Student: The target is a restriction endonuclease type IV Mrr domain-containing protein from Clostridia, possibly just one domain of it: MGEVTRILAALKTVRPSPTCEEYDLHHLVAQALEKAGIPFTHEAHLEKGARIDFLAGTIGIEVKKRAARATIMKQIGRYLDSASVSCLIVATRHGVDLPAKLHGKPVYTVCLSRNWGIAI

The starting binder is a nanobody, with both chains numbered sequentially: QVQLQESGGGLVQAGGSLRLSCAASGSTDSILATGWYRQAPGKLRELVAAILVGGDTNYADSVKGRFTISRDNAKNTVYLQMNSLKAEDTAVYYCNAYTYRGGKETDYWGQGTQVTVSS

Folding the sequences together gives this model.
């Protein structure tokens, strides 16, 4: 069991409301990581002025309410070029289909609205 | 694939206790979190408690101090000990297993077990 699996499990506890804005999503993610005892830096600085939403050790976490796949791909490519980032978790409100690897590093996608209190 | 079997629900007086069990079978090594959700009539399903693969636990504020989630890895079973039960705890309780495999997250659900708290 690695640190990525701990983060993925913690993100399962995030319950965004229907009106949740991206700033609110950041807050919920931070709370989930804190409750799981996972140390992190919020809005961590990477090389060449890049800034990622969360960095836990070398695991980057990017949180998006909404974005086109092409826009996300370009942004995360920048993060994955950093030696400070060994893999990336992309947590989106509504889900997005990303490759499992980019620039030779693993990419994990999480749909946060799956946890929102929707009946089966 | 993961199959979940819940047990332990029933009728109990306010202030009483129940212990729910959720036995997992199948590809249980892929489970990253097991938890309990509950749903009362006319309400949205809510997370009650979760135990993460690393052993960390998470609780809804409404149950903290009263409910305890635990895991027996030898039996692939997760328990929810419910103490000091209140009428507002009345709901169908569902076990959930969260997996992440092959680039895809999947939730598996049990059939649900009714908990009814009478005054």
């Amino acid at each position: 069991m690695g640190e990525v699996t701990r983060i993925l499990a913690a993100l399962k506890t995030v319950r965004p409301s229907p009106t949740c804005e991206e700033y609110d999503l950041h807050h919920l993610v931070a709370q989930a990581l804190e409750k799981a005892g996972i140390p992190f830096t919020h809005e961590a600085h990477l090389e060449k002025g890049a800034r990622i939403d969360f960095l836990a050790g070398t695991i980057g976490i990017e949180v998006k309410k909404r974005a086109a796949r092409a826009t996300i791909m370009k942004q995360i490519g920048r993060y994955l070029d950093s030696a400070s980032v060994s893999c990336l978790i992309v947590a989106t409100r509504h889900g997005v289909d990303l490759p499992a690897k980019l620039h030779g590093k693993p990419v994990y996608t999480v749909c946060l609205s799956r946890n929102w209190g929707i009946a089966i | 694939q993961v199959q979940l079997q819940e047990s332990g629900g029933g009728l109990v007086q306010a202030g009483g206790s129940l212990r729910l069990s959720c036995a997992a079978s199948g590809s249980t090594d892929s489970i990253l979190a097991t938890g309990w959700y509950r749903q009362a009539p006319g309400k949205l399903r809510e997370l009650v408690a979760a135990i993460l693969v690393g052993g960390d636990t998470n609780y809804a504020d409404s149950v903290k101090g009263r409910f305890t989630i635990s895991r027996d890895n030898a039996k692939n079973t997760v328990y929810l000990q419910m103490n000091s039960l209140k009428a507002e705890d009345t709901a169908v309780y569902y076990c959930n297993a969260y997996t992440y495999r092959g680039g895809k997250e999947t939730d598996y659900w049990g059939q649900g077990t009714q908990v009814t708290v009478s005054s």

Where does it sit?

Tutor: On a target surface made up of helical residues, including T5, L8, A9, K12, T13, K35 and A36, the strand from Y108 to C111, and the loop from W116 to I118. Every structure and binding effect here is computed, not measured.

Student: Take the binder mutant G54→Y/E105→D. In CDR2, G54 grazes target M1. In CDR3, E105 lies against target V110 and R114, salt-bridges R114 and hydrogen-bonds to the C111 backbone. True or false: predicted binding changes very little.

Tutor: False; it deteriorates sharply, and no reliable pose emerges. Aspartate may be too short to reach those partners, or tyrosine too bulky for its spot. The pair doesn't tell us which.

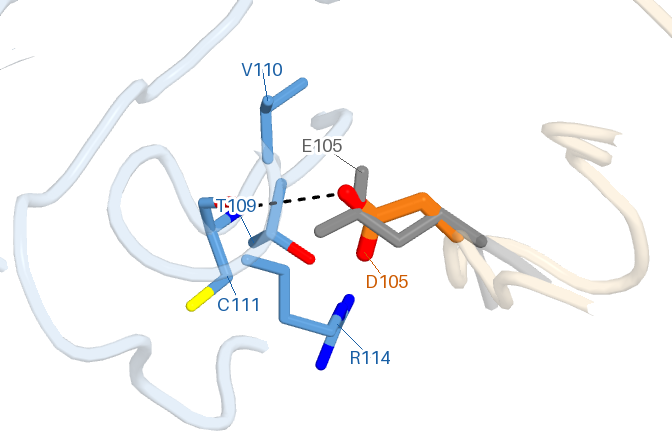
E105→D near target V110, C111 and R114, with the old side chain gray, the new one orange and target residues blue. Dashes in these pictures mark polar contacts in a single prediction; the description keeps to bonds found in a majority of the models.

Student: CDR2's T57 brushes target K35, while CDR3's D107 forms salt bridges with target K12 and R114. Tell me what T57→G/D107→G does to predicted affinity.

Tutor: Lowers it greatly, leaving the binder without a convincing placement. Glycine cannot form salt bridges, and the added flexibility may also unsettle the loops.

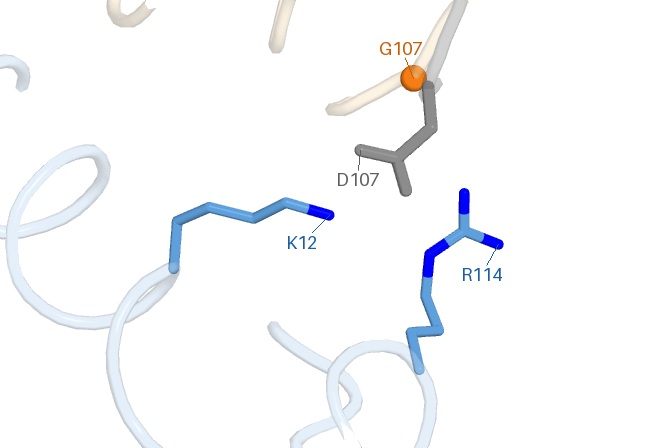
D107→G, overlaid on the earlier design's pose, with target K12 and R114.

Student: Y98, in CDR3, rests against target K12. Assume Y98→W is introduced. Is binding predicted to drop?

Tutor: No, it's predicted to stay about level. The larger ring reaches target L8 as well as K12, but binder N58 loses contact with target T13, so the changes may offset each other. We keep the starting design.

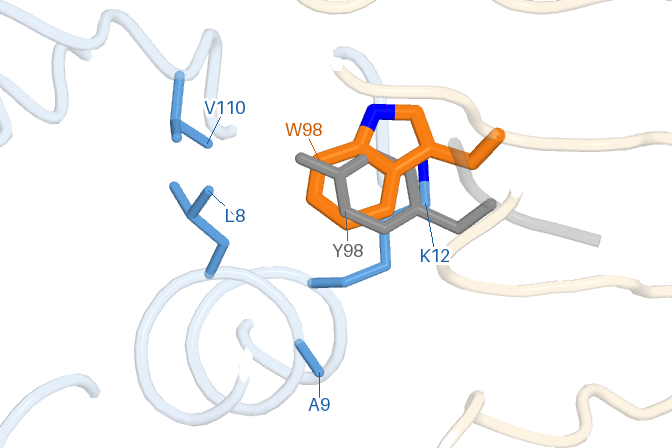
Y98→W beside target L8, A9 and K12.

Student: CDR2's D56 makes a salt bridge with target R6. Quick sanity check on D56→V: predicted gain, loss, or wash?

Tutor: Gain. Valine gives up the bridge and settles against target A36. Exposed salt bridges often contribute little because water competes for both charges, so nonpolar contact is plausibly worth more here. This becomes the best design so far.

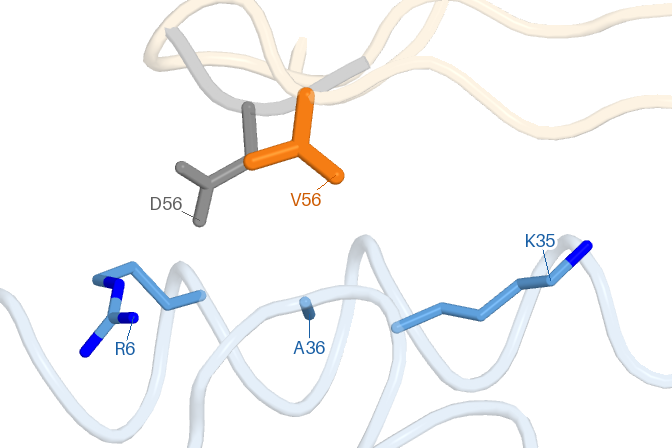
D56→V among target R6, K35 and A36.

Student: On that background, CDR1's A33 only skims target A9 and K12, and Y98 still leans on K12. Is A33→I/Y98→W predicted to be deleterious?

Tutor: No, the prediction is that it's advantageous. I33 fits against A9 and K12, and W98 against L8 and K12. Binder L52 and V56 pick up target T13 and K35 respectively, and E105 now salt-bridges K12, although binder L47 and N58 leave T13.

Fuller coverage of the helix is the likely benefit. Y98→W was neutral earlier, but A33→I is never tested alone, so the credit stays with the pair. Both swaps join D56→V in the best design so far.

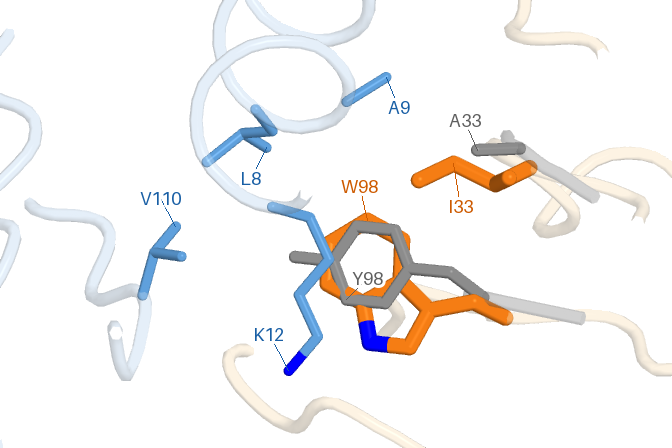
A33→I/Y98→W with target L8, A9 and K12.

Student: Binder Y100, in CDR3, contacts target L8, Y108 and T109 and hydrogen-bonds to the T109 backbone. Would Y100→L disrupt binding in the model?

Tutor: Yes, predicted binding is severely disrupted, with no trustworthy pose. Leucine has neither the flat ring nor the hydroxyl, which probably let tyrosine link the target's helix and strand.

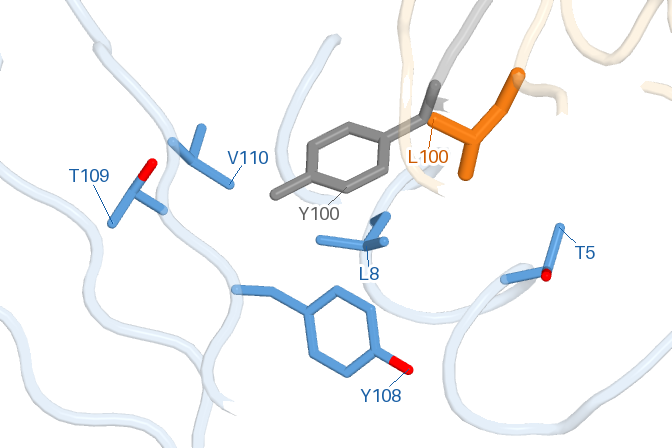
Y100→L near target L8, Y108 and T109.

Student: CDR2's L52 sits on target A9 and T13. True or false: compared with the best design so far, L52→I changes predicted binding very little.

Tutor: False; it falls steeply. Isoleucine hardly reaches either residue, and binder L32 loses target L8. The two side chains are isomers, but isoleucine branches closer to the backbone, so shape seems to matter beyond hydrophobicity.

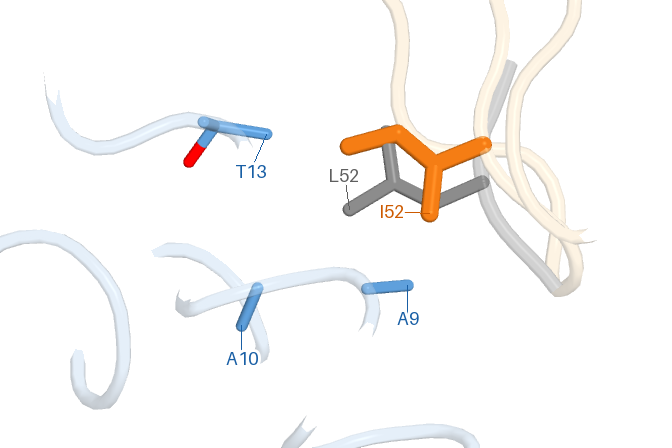
L52→I facing target A9, A10 and T13.

Student: Next door, V53 makes only glancing contact with target T5, R6 and A9. What does V53→L do to predicted affinity?

Tutor: Lowers it a great deal. Leucine just grazes T5, and binder V56 comes away from target A36. The longer side chain may displace CDR2, though such light contacts don't fully explain so large a loss.

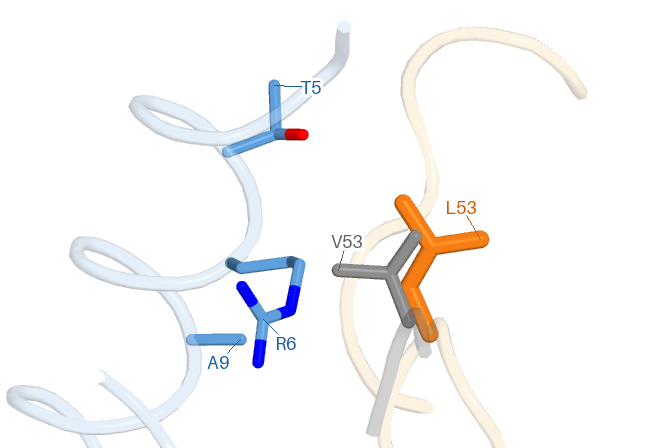
V53→L alongside target T5, R6 and A9.

Student: L32, in CDR1, nestles against target T5 and L8. Assume we introduce L32→N. Is binding predicted to drop?

Tutor: Yes, it's predicted to drop heavily, and no dependable complex forms. Asparagine is roughly similar in size but polar, and an amide is probably a poor partner for this largely nonpolar patch.

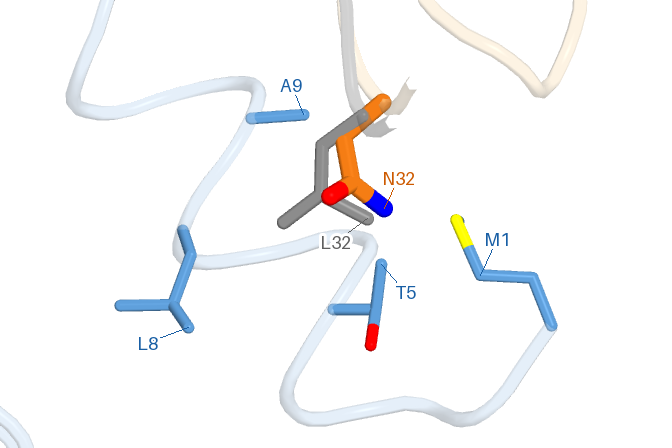
L32→N next to target T5, L8 and A9.

Student: In CDR2, L52 covers target A9 and T13, and N58 hydrogen-bonds to target K35. L52→D/N58→F: gain, loss, or wash in the prediction?

Tutor: A large loss. D52 keeps only A9, and binder V56 loses target A36. F58 does contact target T13, K35 and W116, and the binder's framework residues Y37 and L47 also engage W116. Those additions may not repay putting a charge against alanine and losing the hydrogen bond.

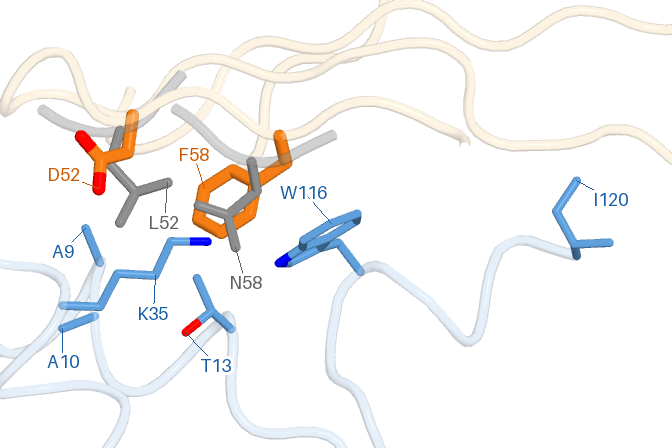
L52→D/N58→F with target A9, T13, K35 and W116.

Student: Back to L32, against target T5 and L8. Is L32→W deleterious to predicted binding?

Tutor: Yes, strongly, and the binder's position becomes uncertain. Tryptophan is hydrophobic but probably too large. Together with the asparagine result, this suggests that both size and polarity matter here.

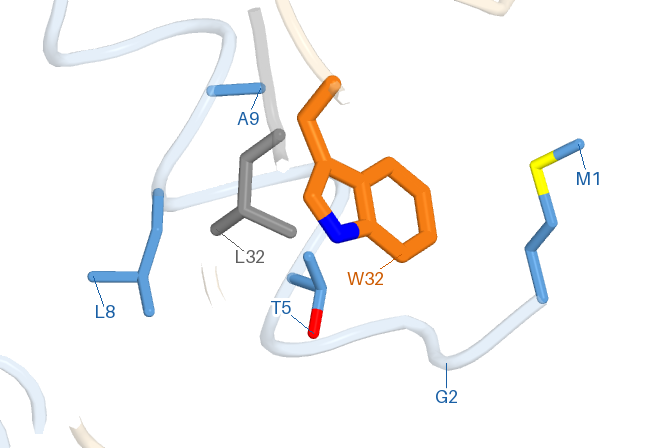
L32→W near target T5, L8 and A9.

Student: With L32 on that same patch and V56 on target K35 and A36, would L32→A/V56→Y disrupt modelled binding?

Tutor: Yes, it is predicted to suffer badly. Y56 retains both partners, whereas A32 makes only faint contact with target T5 and A9. I suspect alanine underfills leucine's place, but the tyrosine could contribute too.

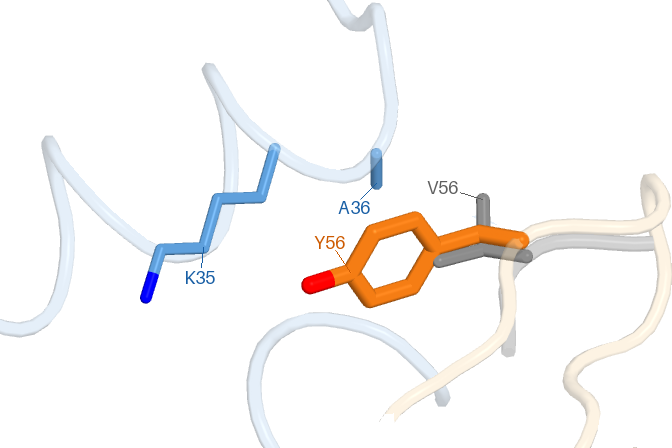
V56→Y beside target K35 and A36.

Student: L52 lies over target A9 and T13, and V56 over target K35 and A36. True or false: L52→W/V56→G barely changes predicted binding.

Tutor: False; it deteriorates drastically, with no credible pose. Tryptophan may crowd the helix while glycine removes a nonpolar contact, and either could be responsible.

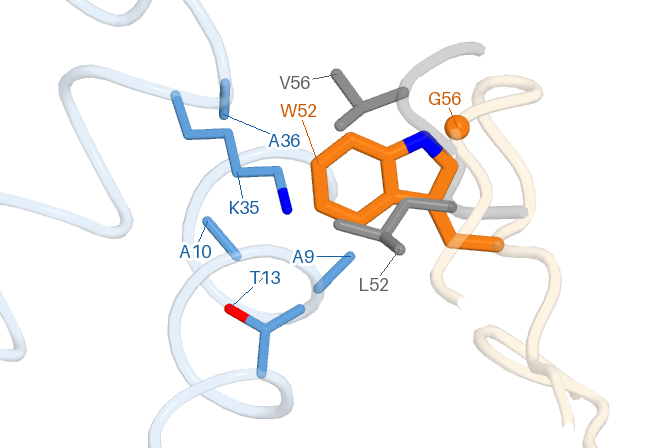
L52→W/V56→G with target A9, T13, K35 and A36.

Student: I33 presses on target A9 and K12, and V56 on target K35 and A36. Tell me what I33→V/V56→A does to predicted affinity.

Tutor: Lowers it, though less drastically. V33 keeps both partners, but A56 scarcely reaches its own. The salt bridge to target K12 passes from binder E105 to D107, and E105 rests on target V110. Trimming both side chains probably loosens the fit.

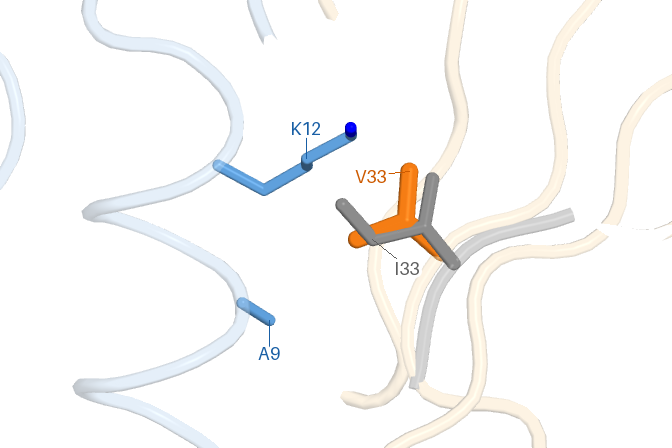
I33→V facing target A9 and K12.

Student: V56 touches target K35 and A36, and N58 has its hydrogen bond to K35. Assume V56→N/N58→F is introduced. Is binding predicted to drop?

Tutor: Yes, a clear drop is predicted. N56 hydrogen-bonds to the K35 backbone and F58 lies against K35, but the A36 contact is gone. The original arrangement, nonpolar at 56 and polar at 58, seems to suit this spot better.

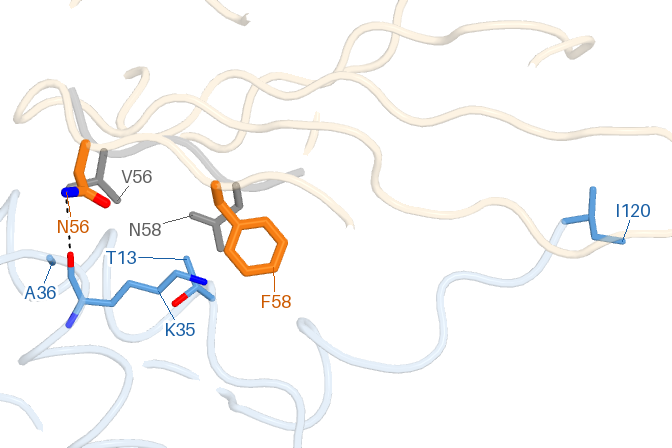
V56→N/N58→F around target T13, K35 and A36.

Student: E105 salt-bridges target K12 and hydrogen-bonds to the target's C111 backbone. Quick check on E105→K: predicted gain, loss, or wash?

Tutor: A heavy loss, without a reliable pose. Reversing the charge would put one lysine near another and remove the carboxylate that accepts hydrogen bonds. The earlier aspartate mutant hints that length matters too, though it carried a second swap.

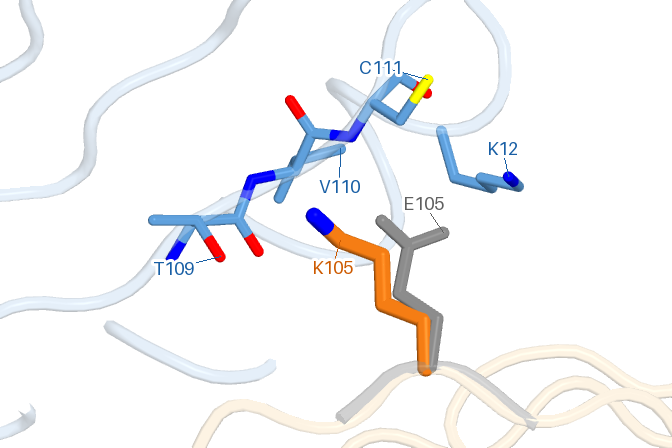
E105→K, overlaid on the earlier design's pose, with target K12, V110 and C111.

Student: Binder Y100 spans target L8, Y108 and T109, with its hydrogen bond to the T109 backbone. Is Y100→W predicted to be deleterious?

Tutor: Yes, markedly so. Tryptophan still contacts L8 and Y108 but loses T109. Binder L32 also leaves target L8, and E105 loses its bond to target C111. An aromatic ring alone is apparently not enough; tyrosine's shape and hydroxyl may hold CDR3 against the strand.

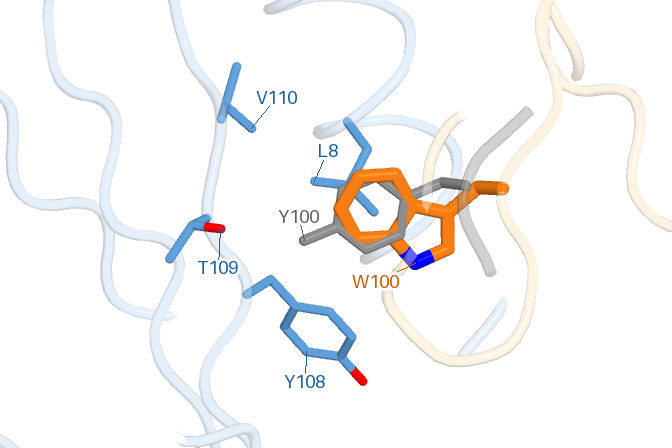
Y100→W with target L8, Y108 and T109.

Student: Binder Y100 has those same contacts, and G103, also in CDR3, just brushes target T109. Would Y100→L/G103→R disrupt predicted binding?

Tutor: Yes, the prediction is plainly worse, though milder than for Y100→L alone. L100 keeps only target L8. R103 hydrogen-bonds to the backbones of target A100 and V107 and lies against target A100 and Y108. Binder L32 and W98 gain target A9, but L32 loses L8, L52 loses A9 and V56 loses A36. Arginine seems to supply an alternative anchor that only partly makes up for the tyrosine.

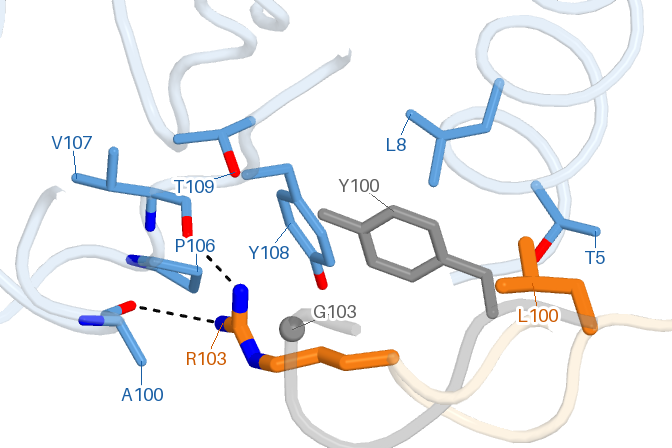
Y100→L/G103→R with target L8, A100, V107 and Y108.

Student: Which design comes out best overall?

Tutor: The one carrying A33→I/D56→V/Y98→W. It has a confidently modelled interface and is predicted to bind far better than the start. Its sequence is: QVQLQESGGGLVQAGGSLRLSCAASGSTDSILITGWYRQAPGKLRELVAAILVGGVTNYADSVKGRFTISRDNAKNTVYLQMNSLKAEDTAVYYCNAWTYRGGKETDYWGQGTQVTVSS

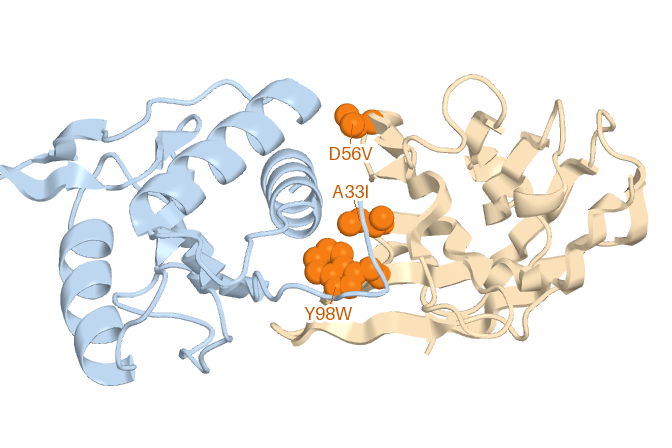
The final complex, with the target pale blue, the binder pale orange and side chains that differ from the start as orange spheres.

Student: So what does this target want from a binder?

Tutor: The predictions favor closely fitted nonpolar side chains along the target helix from T5 to T13. That means leucine at binder positions 32 and 52, with isoleucine at 33 and tryptophan at 98 together covering target L8, A9 and K12. Valine is preferred to leucine at 53, and to aspartate at 56, where it meets target K35 and A36. Framework Y37 adds a contact with target I118.

They also favor well-placed polar anchors: binder Y100 bonding to the target's T109 backbone, E105 reaching target K12 and the C111 backbone, and, less certainly, N58 bonding to target K35.

On these predictions, avoid polar or oversized residues at 32, a positive charge at 105, and replacing the tyrosine at 100. Be wary of shrinking the nonpolar side chains, and don't assume a conservative swap is safe, since even isoleucine for leucine at 52 is predicted to cost a great deal.